The starting design was a nanobody set against the ATP synthase epsilon chain from Planctomycetota, meeting mainly the target's β-strands with both its CDR loops and its framework. All structures and binding outcomes described here came from a model, and none was measured.

Target sequence: MAQSTYNLDVITPEKIVYSKEVTALVAHGTSGHLGVLAHHTPLVTSLEPGPFKITEPGEKVVTMTLGGGFMEVRGNKVVVLADSVEEQ

Starting nanobody: EVQLVESGGGLVQPGGSLRLSCAASDYTISNYIVGWYRQAPGKGREFVAAINSEGITVYADSVKGRFTISRDNSKNTVYLQMNSLRAEDTAVYYCAAVNPDYPYQLYWGQGTQVTVSS

This is the structural model for those sequences.
């Protein structure tokens, strides 16, 4: 069966740094680490600086370091407005 | 394309208040996530606050309790009320908007200067 996915866009003041369908993410929110799977309930949170882990279809993992920011989860889409992104 | 115009910046003494506005003149932005960023001289842009289409807000820790973001969809405008201003709040403040249904482009205003000085 196909994995459930959602659209993830990670945007900095300068550019879109990531825009793909993904199966999961783990971010560093203000209350600790936060995991988002497909069809997650609506959520808006600030993000603390730190690791941002993305799982793509086929279990490929992408990690980046965010300088902090804002994340909205709604309608099977996730938008991250990041202060900065450092890719590994 | 969405065009954003910031206003309300200026010179203010420490402890003072300003209200910034971010207006879109030709587009309805009621469905957009709208945020404020700021950039002090010699530094990168820094997240300040954001509000989504349902009115849910988030703030950077450095401004929480002092700044309030709000929206008035009848005027197609988002506001940033800045109270208890400090010298470290001095920056150019930028409004940014993204439509979460079409998140291919983040729209920016031109910026408005806020200077907090005795």
């Amino acid at each position: 069966m196909a994995q459930s996915t959602y659209n993830l866009d990670v945007i900095t003041p300068e550019k879109i740094v990531y825009s793909k369908e993904v199966t999961a993410l783990v971010a560093h929110g203000t209350s600790g680490h936060l995991g988002v799977l497909a069809h997650h309930t609506p959520l808006v949170t600030s993000l603390e600086p730190g690791p941002f882990k993305i799982t793509e279809p086929g279990e490929k993992v992408v990690t980046m370091t965010l300088g902090g920011g804002f994340m909205e989860v709604r309608g099977n889409k996730v938008v991250v407005l990041a202060d900065s992104v450092e890719e590994q | 394309e969405v065009q954003l115009v910031e206003s309300g910046g200026g010179l203010v003494q420490p402890g003072g208040s300003l209200r910034l506005s971010c207006a879109a003149s030709d587009y309805t932005i009621s469905n957009y996530i709208v945020g404020w960023y700021r950039q002090a001289p010699g530094k990168g842009r820094e997240f300040v606050a954001a509000i989504n289409s349902e009115g849910i807000t988030v703030y950077a820790d450095s401004v929480k309790g002092r700044f309030t973001i709000s929206r008035d969809n009848s005027k197609n405008t988002v506001y940033l009320q800045m109270n208890s201003l400090r010298a470290e709040d001095t920056a150019v403040y930028y409004c940014a908007a993204v439509n979460p249904d079409y998140p291919y482009q983040l729209y920016w205003g031109q910026g408005t200067q806020v200077t907090v000085s005795s």

Residues are numbered sequentially along each chain, without an antibody numbering scheme. The binder's I33, F47, A50 and V58 gathered around the target's F70, while its Y37, R45 and W108 enclosed the target's P13. Hydrogen bonds joined binder N52 to target E72, and the backbone of binder F47 to target D83. CDR3 reached across the target's D9, I11, K77 and V79. Each mutant was made from the best design so far, the incumbent, and compared with it.

The first mutation, D to N at position 101 in CDR3, was predicted to match the incumbent. The aspartate had held the target's K77 through a salt bridge and a backbone hydrogen bond. The neutral amide still hydrogen-bonded to that lysine, which suggested that the charge itself contributed little. The starting design stayed in place.

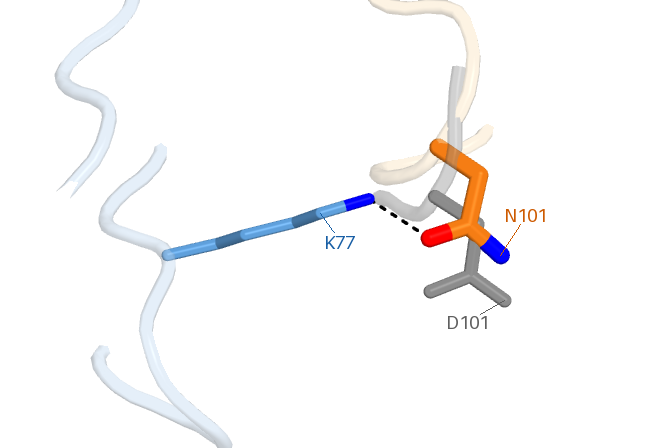
D to N at position 101 beside target K77, with the old side chain gray, the new one orange and the target's residues blue. Only one of the repeated predictions is pictured each time, with dashes for its possible hydrogen bonds; the description keeps to bonds found in a majority of the models.

V to L at position 98 in CDR3 brought no predicted change in binding. Valine had only grazed the target's I11, V79 and L81, whereas the longer leucine rested against I11 and V79. Binder Y37 picked up target L81 and binder F47 reached target G69, but binder V58 left target F70. The rearranged packing offered no net advantage, and valine was retained.

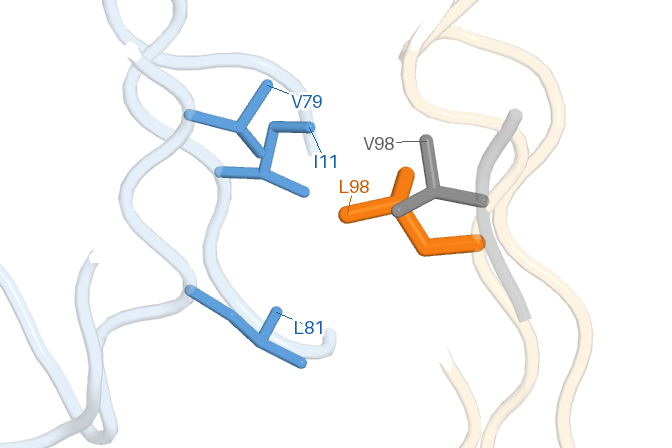
V to L at position 98, with target I11, V79 and L81.

With I to H at position 33 in CDR1, the model indicated a likely poorer binder than the incumbent. Isoleucine had lain against the target's F70, E72 and V79, and the histidine mutant could not be placed on the target with confidence. A flat, polar ring was plausibly a poor substitute for a branched hydrocarbon on this largely nonpolar patch.

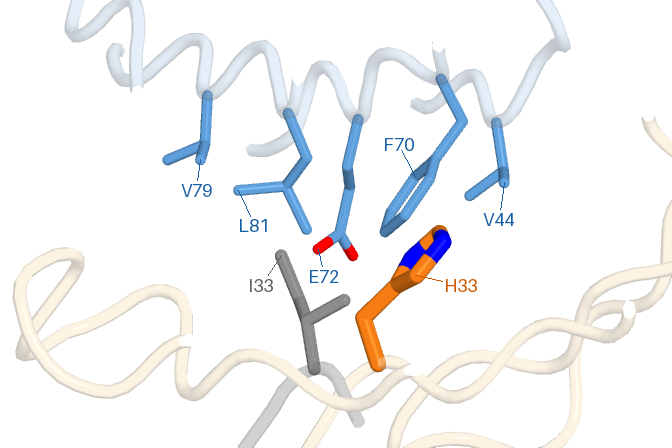
I to H at position 33, with target V44, F70, E72, V79 and L81.

The computed outcome for P to Y at position 103 in CDR3 was a loss relative to the incumbent. Proline had sat against the target's D9 and V79, while the tyrosine mutant yielded no reliable pose. The bulky ring may have been hard to accommodate, although no contacts were available to test that idea.

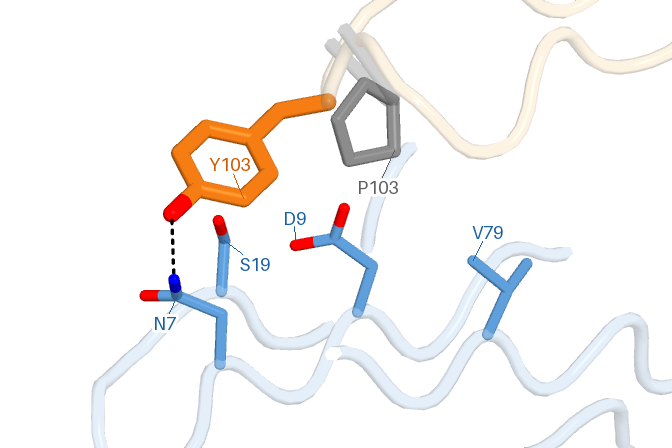
P to Y at position 103, with target N7, D9, S19 and V79.

The mutant with P to R at position 103 performed on a par with the incumbent in the prediction. Arginine made no lasting contact with the target, even with the acidic D9 nearby, and binder F47 gained target G69. Proline's contacts therefore seemed dispensable. A flexible chain could perhaps swing clear where tyrosine's rigid ring could not. Proline remained.

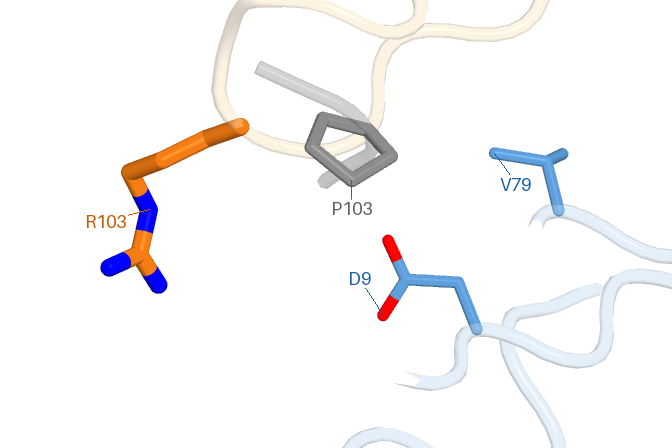
P to R at position 103, with target D9 and V79.

Modelling Y to D at position 102 in CDR3 suggested unchanged binding. Neither side chain engaged the target steadily, which probably explained why so drastic a chemical change mattered so little. Binder F47 settled against target G69 and binder Y104 against target I16, but the mutation was not adopted.

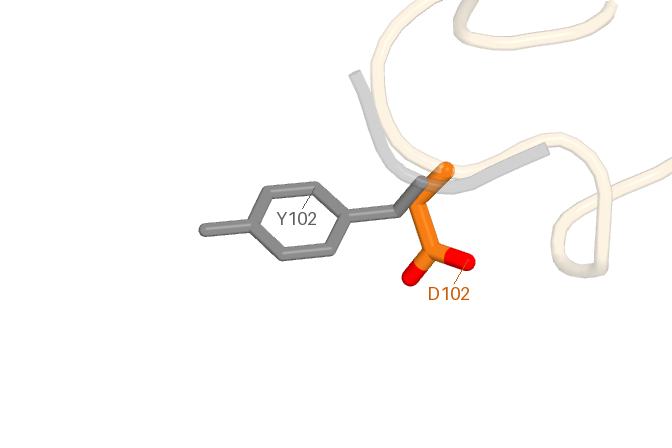
Y to D at position 102, with no target residue close enough to be drawn.

The mutant carrying P to F at position 100 in CDR3 was predicted to outperform the incumbent. Proline had only skimmed the target's E72, R74, K77 and V79, and phenylalanine lay firmly against them. Long charged side chains have hydrocarbon stems, and these, together with the valine, probably offered a bed for the ring. Binder N52 now also pressed on target E72 as binder I33 withdrew from it, and binder F47 reached target G69. This mutant became the incumbent.

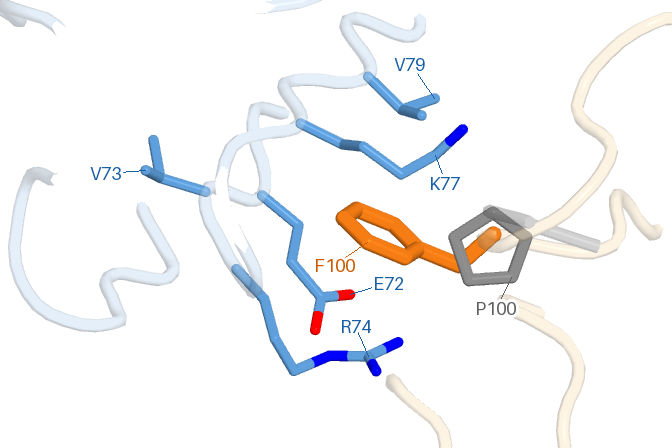
P to F at position 100, with target E72, V73, R74, K77 and V79.

On that background, Y to S at position 104 in CDR3 gave a much better predicted binder. Tyrosine had brushed the target's I16, and serine only brushed I11 and I16, so the contacts did not explain the size of the gain. Removing a bulky ring may have let the loop settle more easily. The new incumbent carried both F100 and S104.

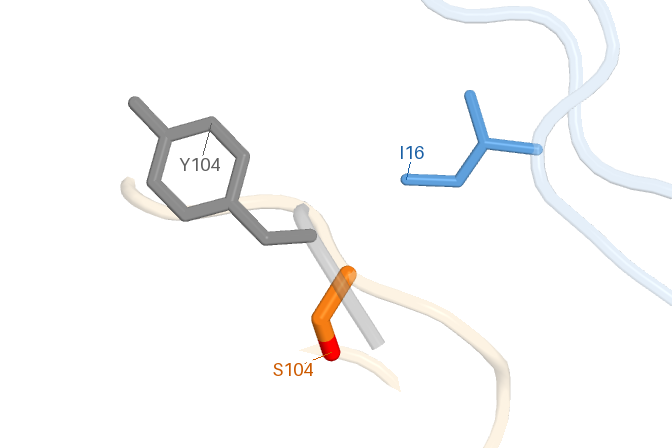
Y to S at position 104, with target I16.

With Y to T at position 59 in CDR2, the modelled binder was likely on par with the incumbent. Tyrosine had made only glancing contact with the target's S46, and threonine made no steady contact at all. There had apparently been little to lose, and tyrosine stayed.

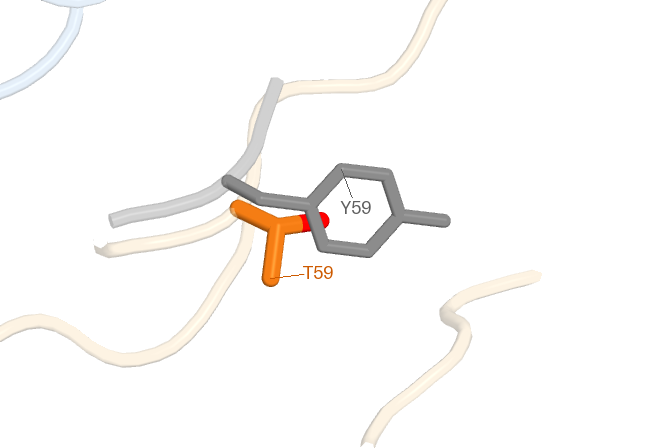
Y to T at position 59, with no target residue close enough to be drawn.

For E to I at position 54 in CDR2, the predicted outcome was a wash. Neither the acid nor the hydrocarbon found a steady partner on the target. A salt bridge appeared between binder D101 and target R74 without any evident benefit, and the mutation was set aside.

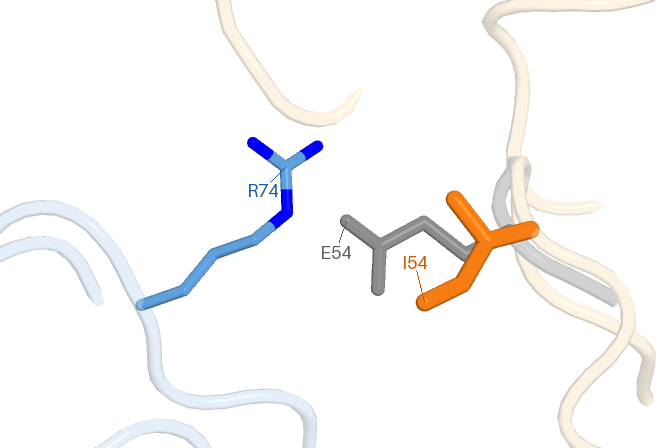
E to I at position 54, with target R74.

The mutant with V to L at position 98, now made alongside F100 and S104, performed worse than the incumbent in the model. Leucine pressed on the target's I11 and L81, which valine had merely grazed, but binder I33 lost its hold on target V79. The same mutation had been neutral in the starting design, so the altered CDR3 may have left less room for extra bulk.

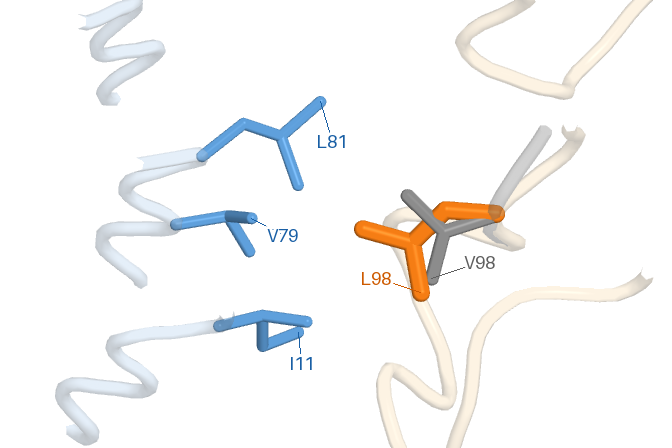
V to L at position 98 on the F100 and S104 background, with target I11, V79 and L81.

Modelling F to L at position 100 suggested much poorer binding. Leucine kept the target's E72, R74 and V79 but no longer reached K77. Binder I33 returned to target E72, and the backbone hydrogen bond from binder F47 to target D83 disappeared. Hydrophobicity alone thus seemed insufficient, and the broad aromatic face was probably needed to span the site.

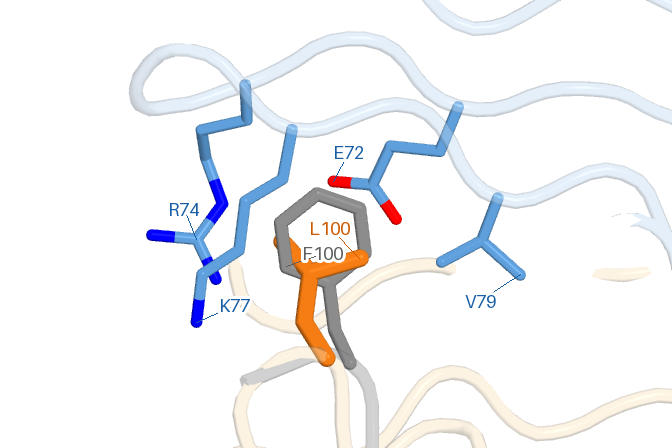
F to L at position 100, with target E72, R74, K77 and V79.

The mutant carrying V to T at position 58 in CDR2 was predicted to fall far short of the incumbent. Valine had nestled against the target's T45, S46 and F70, whereas threonine met V44, T45 and F70. Binder I33 gained target E72, and binder Y37 lost target P13. Because the two side chains are nearly the same shape, the likely cost lay in burying a hydroxyl group where a methyl had been.

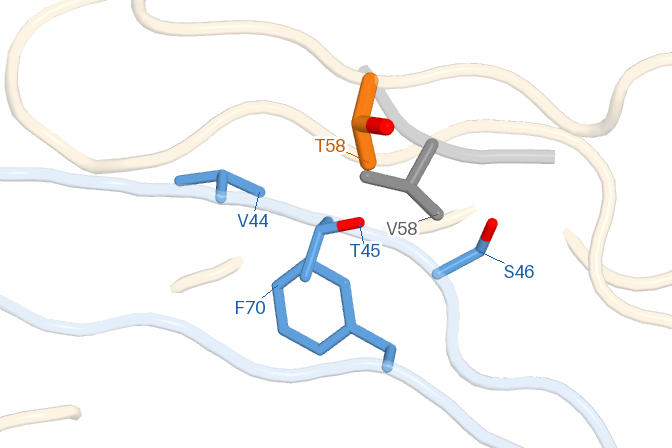
V to T at position 58, with target V44, T45, S46 and F70.

I to L at position 33 gave a much worse predicted binder. Leucine stayed on the target's F70 but exchanged V79 for E72. Although binder F47 gained target S46, the binder's Y37, V58 and L106 came away from the target's P13, S46 and I11, respectively. Moving a branch point apparently disturbed the seating of the wider interface. Taken with the histidine result, this suggested that the site needed isoleucine's shape as well as its nonpolar character.

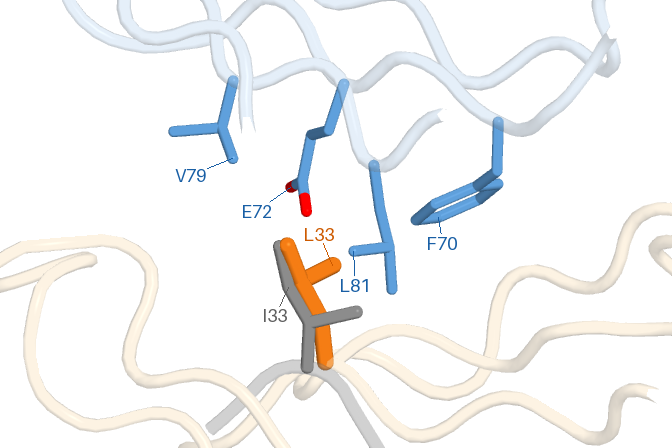
I to L at position 33, with target F70, E72, V79 and L81.

With Y to D at position 59, the prediction was for a binder likely level with the incumbent. Like threonine, aspartate gave up the faint contact with target S46 and formed no lasting replacement. The position appeared to lie outside the working interface, and tyrosine was again kept.

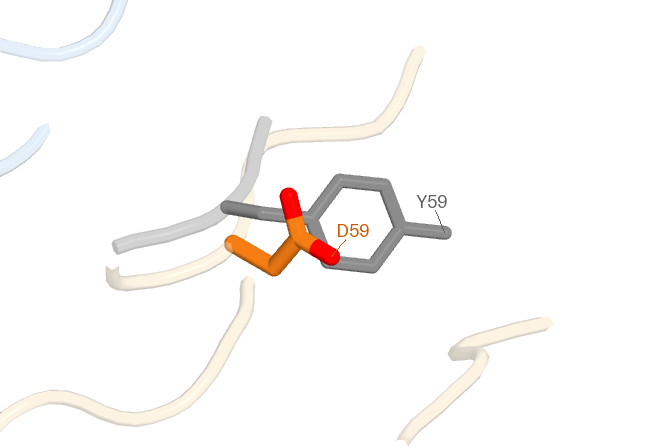
Y to D at position 59, with no target residue close enough to be drawn.

The computed outcome for D to E at position 101 was neither gain nor loss. In the incumbent, aspartate only skirted the target's R74 and K77. The longer glutamate formed a salt bridge with R74, while binder Y37 lost target P13. Charge pairs exposed to water often repay little more than the cost of desolvating them, which would fit both this result and the earlier one with asparagine. Aspartate remained.

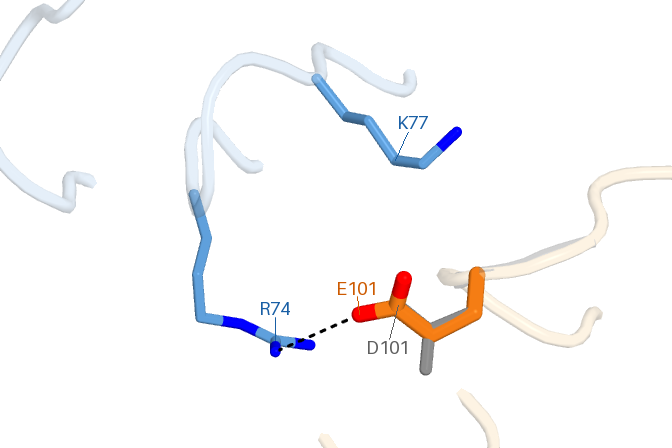
D to E at position 101, with target R74 and K77.

The mutant with V to P at position 98 was predicted to perform far worse than the incumbent. Valine had only lightly touched the target's I11 and L81, yet with proline no dependable pose emerged. Proline restricts the backbone and lacks an amide hydrogen, so it may have distorted the base of CDR3.

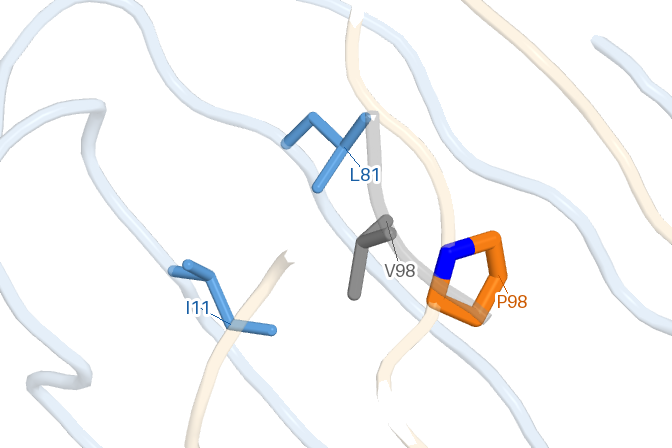
V to P at position 98, with target I11 and L81.

The best design overall combined P to F at position 100 with Y to S at position 104. It was predicted to bind far better than the starting nanobody, with moderate confidence in the modelled interface.

Final nanobody: EVQLVESGGGLVQPGGSLRLSCAASDYTISNYIVGWYRQAPGKGREFVAAINSEGITVYADSVKGRFTISRDNSKNTVYLQMNSLRAEDTAVYYCAAVNFDYPSQLYWGQGTQVTVSS

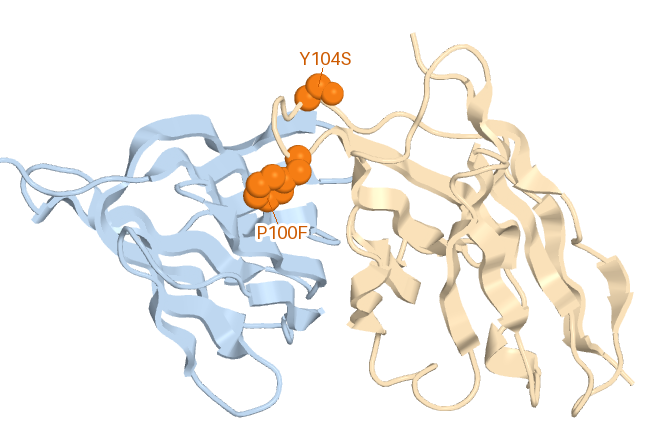
The final complex, with the target pale blue, the binder pale orange and the side chains that differ from the start as orange spheres.

For this target, the predictions favored a closely fitted nonpolar center around its F70 and V79, supplied by the binder's β-branched I33 and V58. They also favored an aromatic ring at binder position 100, spanning the target's E72, R74, K77 and V79, with a small serine at 104 and valine at 98. The binder's Y37, R45 and W108 around target P13, F47 and A50 on F70, N52 on E72, I56 on V44 and L106 on I11 completed the interface, though none was tested by mutation. Binder positions 54, 59, 101 and 102 tolerated the changes tried, and new salt bridges to target R74 brought no predicted gain. The choices to avoid were histidine or leucine at 33, threonine at 58, leucine at 100, tyrosine at 103 and proline at 98, along with leucine at 98 once F100 and S104 were in place.